User: A glutamate ends this target's chain, putting two carboxylates on one residue at the binding site. The target is a bacterial MPN domain-containing protein, and the binder is an antibody Fv.

Target: MKLRNLNMDVEVQIPKGLLNKIVDAGIKMYPKEYGGFLIGFYSEDFKTLHITETILPSEYRNSKYSFERSAKGIKGELKRLYSLNPKQHYVGEWHTHPDNSTQFSITDLNAMIEIAECKTVGINNPTLMILSINKSRLNDFEFYVYNDKKLLRYE

Starting design: VH: EVQLVQSGAEVKKPGESLKISCKGSGYTFTDFNIAWVRQMPGKGLEWMGMIGPANGVTRYSPSFQGQVTISADKSITTAYLQWSSLKASDTAMYYCARGSSDLYRFLAYWGQGTLVTVSS VL: DIVMTQTPLSSPVTLGQPASISCRSSQSVDNEVDILLLSWLQQRPGQPPRLLIYKAKNRASGVPDRFSGSGAGTDFTLKISRVEAEDVGVYYCMQAIQGLRTFGGGTKVEIK

Predicted starting complex, target first:
């Protein structure tokens, strides 16, 4: 699966198997929102983002209209992934919108601003994936990349 | 209300240059790609390419790569389609189009078209 | 590149009768998770194109329910259940996978 963001001159790539894993995890939590971390790496020219893994949160709170997660308990897996070649690291997040659109909320934007401004995370352009689901299937999904207080949509 | 307003009809001779415009209003211009579509007289629609207006990055259909230049000026919310040397075969209607928030990859909004006539 | 083939090229139809337009792609237009990146456009005489159907099956806002889309994989159909005079025009399918767009050749619907 490949999508392009012209405004950032970047392509995102995600394996079909990983995309299906994310969809299945999200449907399992219907009608509540659910989400996780996106792991991957950029190509050397920074024109391709390879999403290679998802880490599901061990601690989270969710409802039909909200999802919050903690990075608690995932450091060991992050360290393992960082030891790979190429190194794989946190590149963004995903969450679901049950029975709703893939449009990000002001809360989603503010969360991405906080991530991009967090010096210990050290990424300026985190990726956001939003999945629209119902009880049995995926309706749609979108990728966004954060830049300068905006979420810019892939196509 | 989202609007795409294109520049007026053009009558040109072969070998002349031309730059036509598509002004977006009623939305944040840099949030959406702008596509250009050609329709030759009596013919179908042809997707020429698109531009991401925030950084000016373009993607062309292979048939149009190197034949035209797509550009944008985000300070005046305007996209452009440009020829360095027109041919008679460039005679066509040209449309700009964009997606919507929910239909980002589909051409949900269209300009009124710019008729370009190239004749000796 | 993906080739989009439409049939028929012309569909003369008696007022009030159904019309059916076929679109075939040279490769699948789903995004690997059963989301179909195929649309139908209507172009009435002298007007810009208008989005009619998106994701193969969904009517755009303001489109009458006599229009329906169907299909999967490489084969898609637009149906007009009862053709009205305002439906005269050219209909195009369009694929949107891989960041490119490709139109079909068009199908002209006219009242005979």
């Amino acid at each position: 699966m490949k999508l392009r963001n012209l405004n950032m001159d970047v392509e995102v790539q995600i394996p079909k198997g990983l995309l299906n894993k994310i969809v299945d995890a999200g449907i399992k939590m219907y009608p509540k929102e659910y989400g996780g971390f996106l792991i991957g790496f950029y190509s050397e020219d920074f024109k391709t983002l390879h999403i290679t893994e998802t880490i599901l949160p061990s601690e989270y709170r969710n409802s039909k209209y909200s999802f919050e997660r903690s990075a608690k308990g995932i450091k060991g897996e992050l360290k393992r992934l960082y030891s790979l070649n190429p190194k794989q690291h946190y590149v963004g997040e995903w969450h679901t919108h049950p029975d709703n659109s893939t449009q990000f909320s002001i809360t989603d934007l503010n969360a991405m601003i906080e991530i991009a401004e967090c010096k210990t995370v050290g990424i300026n352009n985190p990726t956001l994936m939003i999945l629209s689901i119902n009880k049995s299937r995926l309706n749609d999904f979108e990728f966004y990349v954060y830049n300068d207080k905006k979420l810019l949509r892939y196509e | 209300e989202v609007q795409l307003v294109q520049s007026g009809a053009e009558v040109k001779k072969p070998g002349e240059s031309l730059k036509i415009s598509c002004k977006g209003s009623g939305y944040t211009f840099t949030d959406f790609n702008i596509a250009w579509v050609r329709q030759m007289p009596g013919k179908g629609l042809e997707w020429m390419g698109m531009i991401g207006p925030a950084n000016g990055v373009t993607r062309y259909s292979p048939s149009f790569q190197g034949q035209v230049t797509i550009s944008a000026d985000k300070s005046i919310t305007t996209a452009y389609l440009q020829w360095s040397s027109l041919k008679a075969s460039d005679t066509a209607m040209y449309y700009c189009a964009r997606g919507s928030s929910d239909l980002y990859r589909f051409l949900a909004y269209w300009g009124q078209g710019t008729l370009v006539t190239v004749s000796s | 590149d993906i080739v989009m083939t439409q049939t028929p090229l012309s569909s003369p139809v008696t007022l009030g009768q159904p019309a059916s337009i076929s679109c075939r792609s040279s490769q699948s237009v789903d995004n690997e998770v059963d989301i179909l990146l195929l649309s139908w456009l209507q172009q009435r005489p002298g007007q810009p194109p208008r989005l009619l159907i998106y994701k193969a099956k969904n009517r755009a806002s303001g489109v009458p329910d006599r229009f329906s889309g169907s299909g999967a994989g490489t084969d898609f159909t637009l149906k007009i259940s009862r053709v009205e005079a305002e439906d005269v025009g050219v209909y195009y399918c369009m694929q949107a996978i891989q960041g490119l767009r490709t139109f079909g050749g068009g199908t002209k619907v006219e009242i005979k």

How do they meet?

Model: That glutamate, E155, touches heavy N33, M50, Y104 and R105 and forms a salt bridge with light R101. Heavy CDR2 lies against the target's L6 and N7, while light CDR1 reaches its M1, L19 and L138 to F141. Binder residues are marked heavy or light, all others are the target's, and numbering is sequential along each chain. Every structure and binding effect here is computed rather than measured.

User: Heavy N55 rests against N7 and hydrogen-bonds to its backbone. Does N to S at position 55 undermine predicted binding?

Model: No, it improves on the start and becomes the current lead. Serine stays against N7, bonds to it through its own backbone, and adds a hydrogen bond to the L6 backbone. That link may help seat the loop.

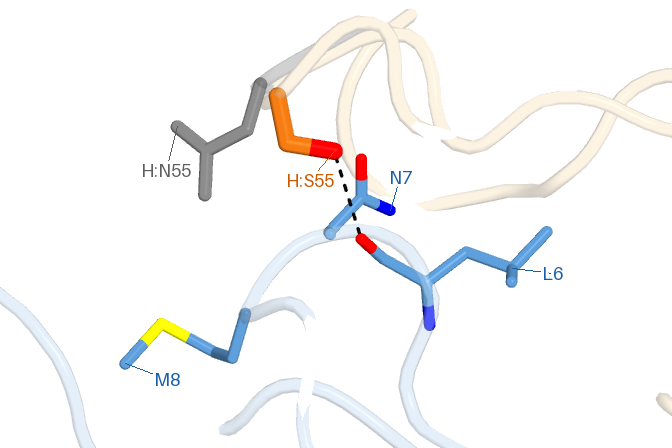
Heavy N to S at position 55 beside L6 and N7, with the old side chain gray, the new one orange and target residues blue. Dashes in these pictures mark polar contacts in a single prediction; the text goes by what most predictions agree on, which may be fewer bonds.

User: Light V33 touches L19, L138 and F141, and light I35 lies along L138 to F141. Would you expect V to F at position 33 with I to Y at position 35 to loosen the hold?

Model: Yes, the predicted hold loosens greatly. Phenylalanine trades F141 for N20, tyrosine bonds to D140 and the F141 backbone but leaves L138, and light N31 and E32 lose M1. Together, the rings probably displace the loop.

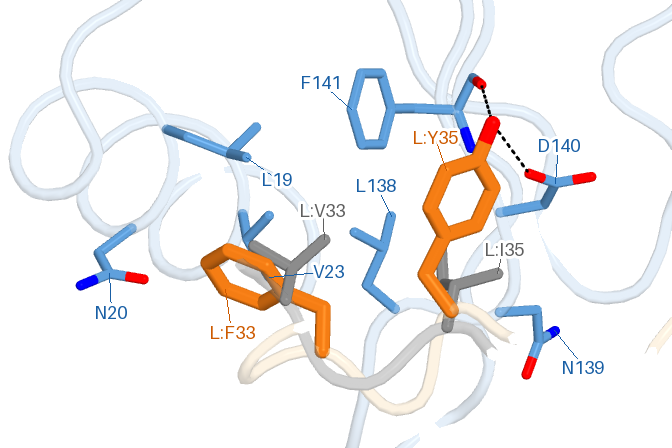
Light V to F at position 33 and I to Y at position 35, near L19, L138 and F141.

User: Heavy Y104 lies against R153, Y154 and E155, and light N31 touches M1. Any predicted penalty from Y to D at position 104 with N to D at position 31?

Model: Yes, a large one. No reliable bound arrangement emerges, so there are no contacts to read. Replacing a ring with negative charge near E155 is a plausible cause, but either edit could contribute.

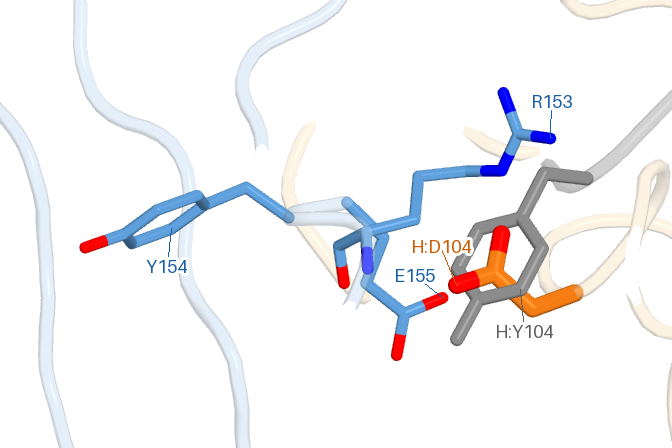
Heavy Y to D at position 104, with R153, Y154 and E155.

User: Heavy S55 bonds to L6 and N7, and light E32 to M1 and K16. With S to N at position 55 and E to D at position 32, would modelled binding suffer?

Model: No, it is predicted to hold steady, and the current lead stays. Asparagine bonds to both the L6 and N7 backbones here, and aspartate still touches M1 and K16, which may explain the tie.

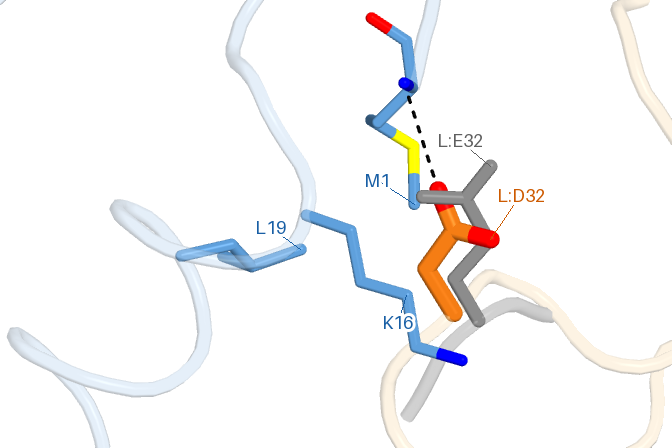
Light E to D at position 32, with M1, K16 and L19.

User: State how light E to D at position 32 alone, shortening the acid against M1 and K16, alters the interaction.

Model: It leaves the computed interaction about the same and is not kept. Aspartate touches both residues and retains the bond to the M1 backbone, so the shorter reach seems sufficient.

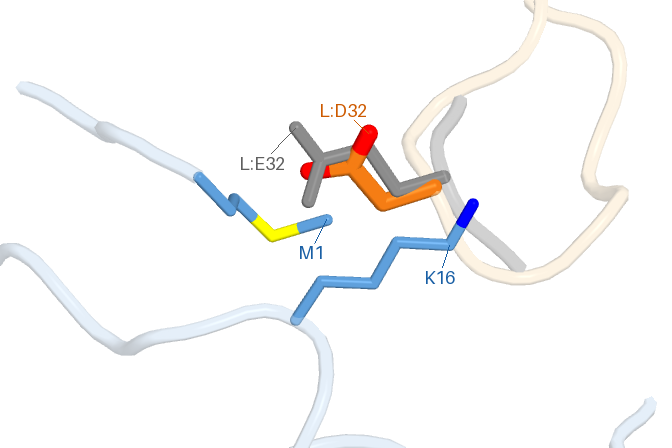
Light E to D at position 32, with M1 and K16.

User: Heavy A54 touches N7 and bonds to it through its own backbone. What's the binding outcome of A to L at position 54?

Model: A predicted improvement, making this the current lead. Leucine keeps the N7 contacts and also reaches L152, probably burying hydrophobic surface that alanine is too short to cover.

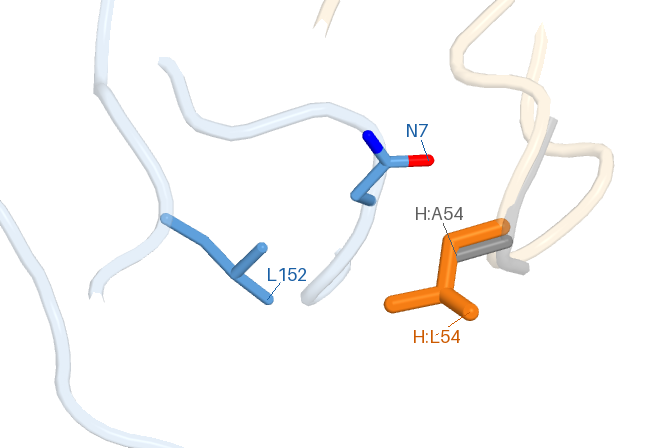
Heavy A to L at position 54, with N7 and L152.

User: In the current lead, light E32 touches only M1. Does E to L at position 32 undermine the interface?

Model: Yes, predicted binding falls. Leucine leaves M1 for K16. An acid probably suits this spot better, since both the target's amino terminus and the lysine can carry positive charge.

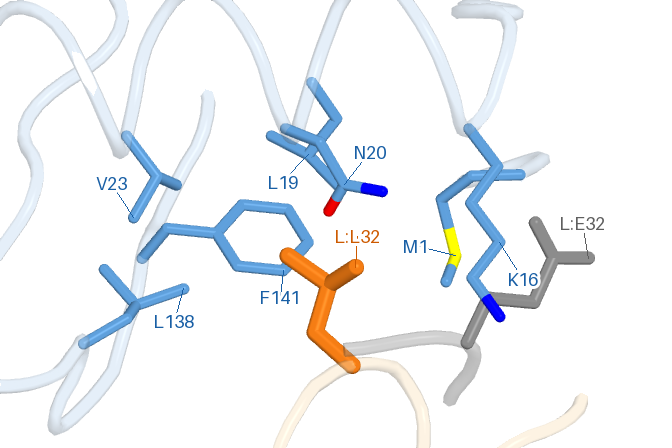
Light E to L at position 32, with M1, K16, L19 and N20.

User: Light N31 and E32 both rest on M1. Would you expect N to D at position 31 with E to D at position 32 to loosen the hold?

Model: Yes, the modelled hold loosens. Light D32 contacts M1 and K16, but light D31 only grazes M1 and F141. The edit at 32 is neutral alone in the earlier lead, so suspicion falls on position 31 or on having adjacent acids.

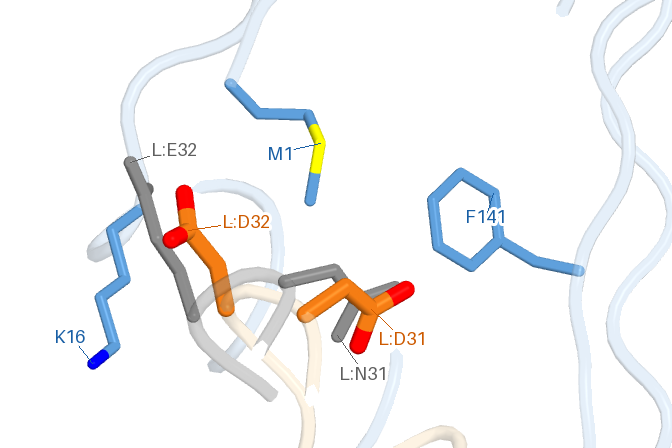
Light N to D at position 31 and E to D at position 32, with M1, K16 and F141.

User: Any penalty from light E to D at position 32 alone in the current lead, where the glutamate touches M1?

Model: None predicted, and no bonus either, so the current lead stays. Aspartate adds K16 contact and a bond to the M1 backbone, while heavy D31 loses its salt bridge with K150. These may offset each other. The tie further implicates light position 31 in the paired variant.

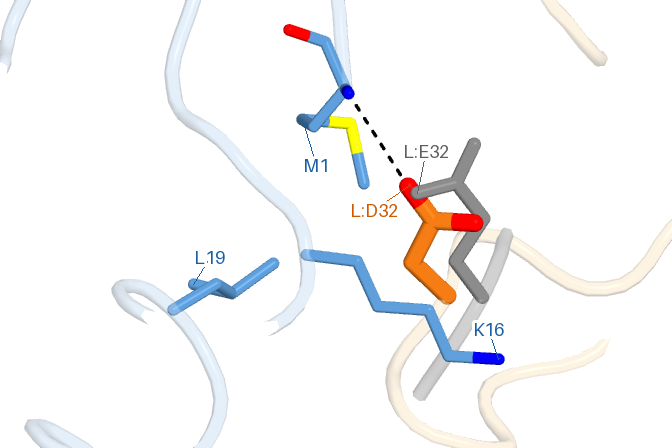
Light E to D at position 32, beside M1, K16 and L19.

User: Heavy S55 bonds to N7 and the L6 backbone. If S to N at position 55 were made alone, would binding suffer?

Model: Yes, predicted binding would suffer. Asparagine bonds to the N7 backbone but misses L6. It reaches both in the earlier paired variant that ties, which suggests the L6 bond helps in this setting.

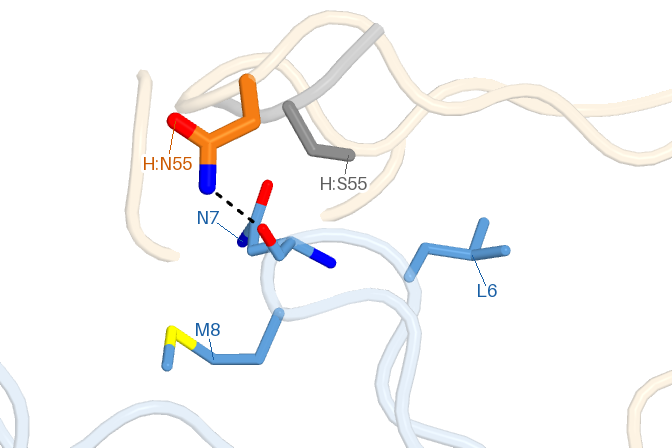
Heavy S to N at position 55, with L6, N7 and M8.

User: Heavy F32 has no consistent target contact, and heavy S100 just brushes R153. State how F to Y at position 32 with S to G at position 100 alters the interaction.

Model: The predicted interaction is diminished. Tyrosine skims N7 and R153, and glycine makes no lasting contact. Such marginal contacts don't explain the drop.

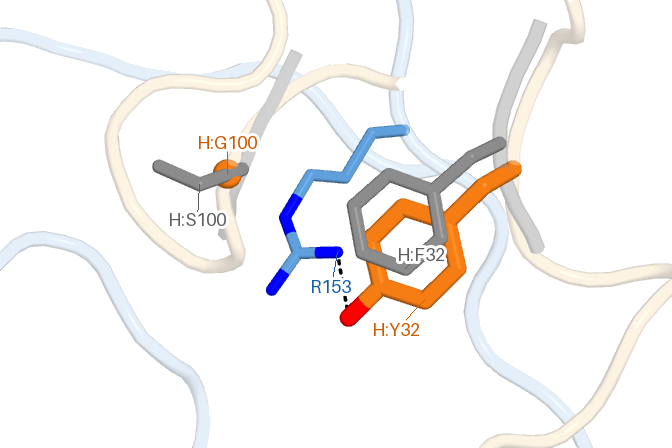
Heavy F to Y at position 32 and S to G at position 100, with R153.

User: Heavy L54 sits against N7 and L152, and light R101 pairs with E155. What's the binding outcome of L to R at position 54 with R to N at position 101?

Model: A large predicted reduction. Heavy R54 keeps leucine's partners, but light N101 no longer reaches E155, and heavy V57 slips off L6. The lost salt bridge is a likely cause, though neither edit is isolated.

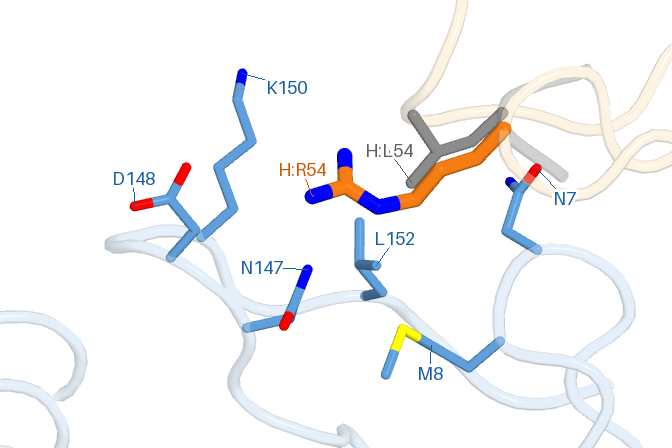
Heavy L to R at position 54, with N7, K150 and L152.

User: Heavy M50 touches L6 and E155, and light E32 touches M1. Does M to I at position 50 with E to D at position 32 undermine what the current lead does well?

Model: No, it is predicted to build on it, and both edits enter the current lead. Isoleucine touches only L6, which heavy N33 now also meets, and heavy S55 trades its L6 bond for more bonding to N7. Light D32 touches K16 and bonds to M1 and N20. Since aspartate alone is neutral, the gain probably comes from isoleucine fitting against L6, perhaps in concert with it.

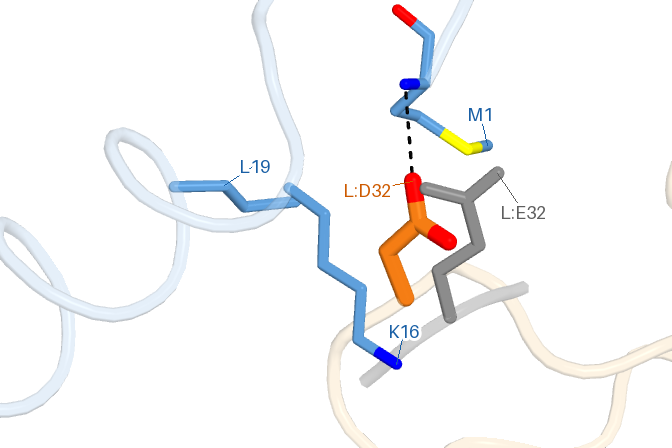
Light E to D at position 32, near M1, K16 and L19.

User: Light D32 now engages M1, K16 and N20. Would you expect D to T at position 32 to loosen the hold?

Model: Yes, the computed hold loosens sharply. Threonine keeps only K16, and light I97 also loses M1. As with leucine, removing the acid seems to release the target's amino terminus.

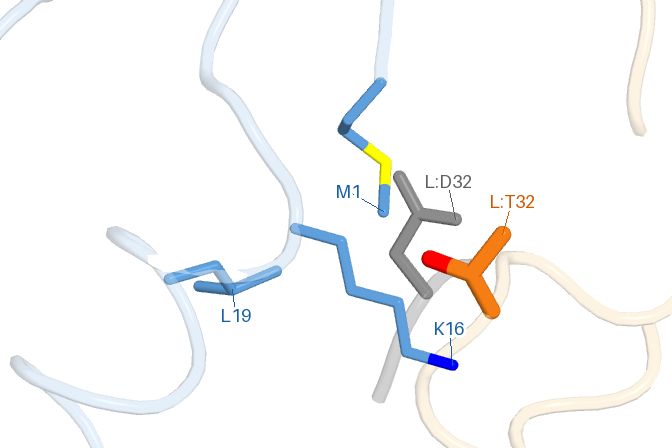
Light D to T at position 32, with M1, K16 and L19.

User: Heavy L54 still contacts N7 and L152. Any binding penalty from L to A at position 54?

Model: Yes, a predicted penalty. Alanine keeps N7 but loses L152, supporting the idea that the hydrophobic contact matters.

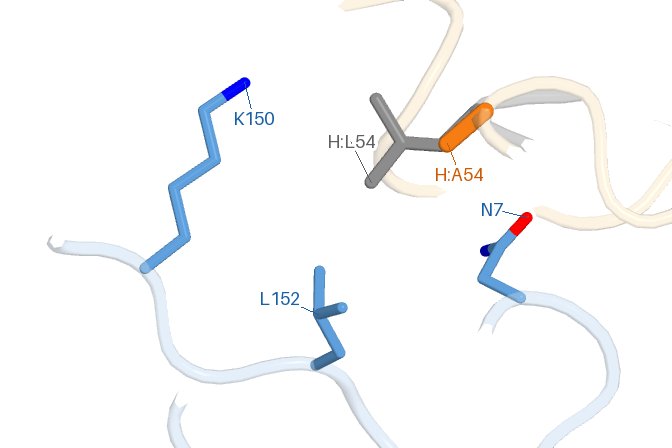
Heavy L to A at position 54, with N7, K150 and L152.

User: Heavy S55 bonds to both the backbone and side chain of N7. If S to R at position 55 were made, would binding suffer?

Model: No, it is expected to hold steady, and serine stays. Arginine leans on N7 without those hydrogen bonds, so they appear dispensable here. The contacts don't show what compensates.

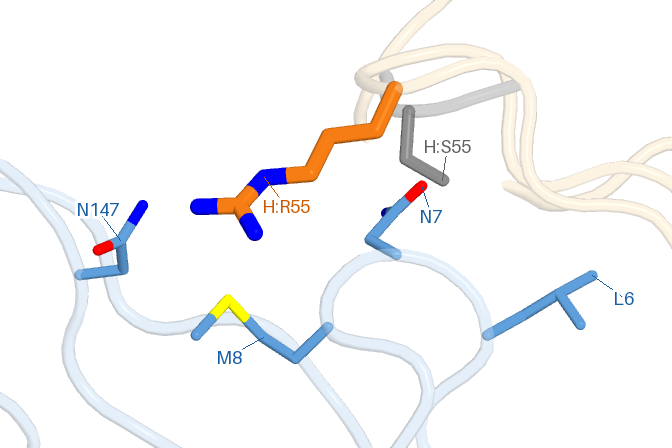
Heavy S to R at position 55, with L6, N7 and N147.

User: Heavy Y104 spans R153, Y154 and E155. State how Y to W at position 104 alters the interaction.

Model: The predicted interaction is greatly diminished. Tryptophan touches only R153, and light I97 loses M1. The larger ring probably cannot lie along the target's tail as tyrosine does.

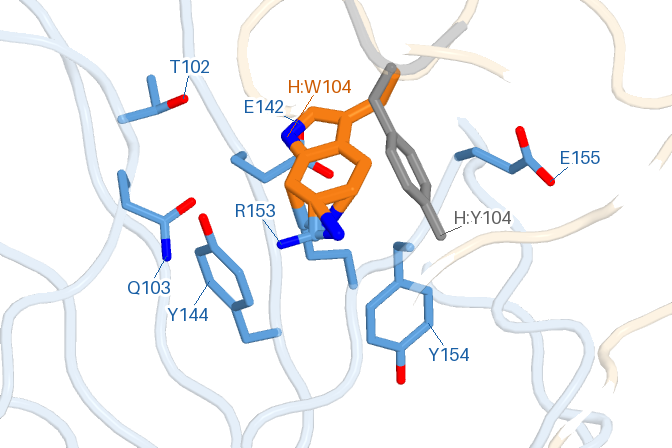
Heavy Y to W at position 104, with R153, Y154 and E155.

User: Which design ranks highest, and what does this target want?

Model: The current lead, which is predicted to bind far better than the start. It carries heavy M to I at position 50, A to L at position 54 and N to S at position 55, plus light E to D at position 32.

Final design: VH: EVQLVQSGAEVKKPGESLKISCKGSGYTFTDFNIAWVRQMPGKGLEWMGIIGPLSGVTRYSPSFQGQVTISADKSITTAYLQWSSLKASDTAMYYCARGSSDLYRFLAYWGQGTLVTVSS VL: DIVMTQTPLSSPVTLGQPASISCRSSQSVDNDVDILLLSWLQQRPGQPPRLLIYKAKNRASGVPDRFSGSGAGTDFTLKISRVEAEDVGVYYCMQAIQGLRTFGGGTKVEIK

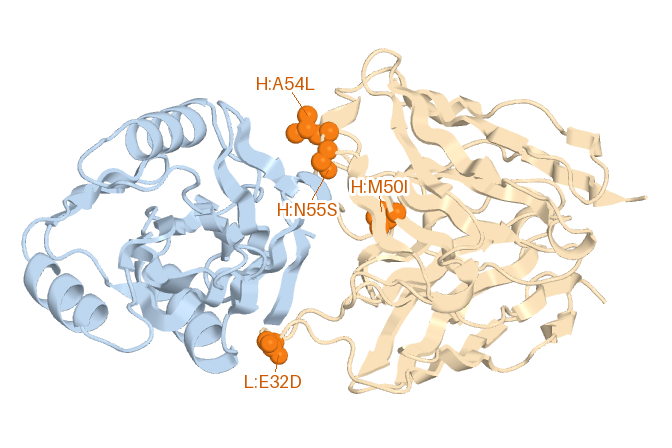
The whole final complex, with the target pale blue, the binder pale orange and side chains that differ from the start as orange spheres.

At the target's carboxyl end, the predictions favor tyrosine at heavy 104 along R153 to E155, with light R101 and heavy N33 bonding to E155. Around L6 and N7, they favor branched hydrophobic side chains: isoleucine at heavy 50 and leucine at heavy 54, which reaches L152. At heavy 55, serine generally beats asparagine, and arginine matches serine.

Near M1 and K16, they favor either acid at light 32 beside a neutral asparagine at light 31. Compact aliphatic residues at light 33 and 35 suit the patch around L138.

They disfavor aspartate at light 31, leucine or threonine at light 32, alanine at heavy 54 and tryptophan at heavy 104. On the evidence of paired edits only, they also caution against aromatic rings at light 33 and 35, an acid at heavy 104, and giving up the salt bridge to E155.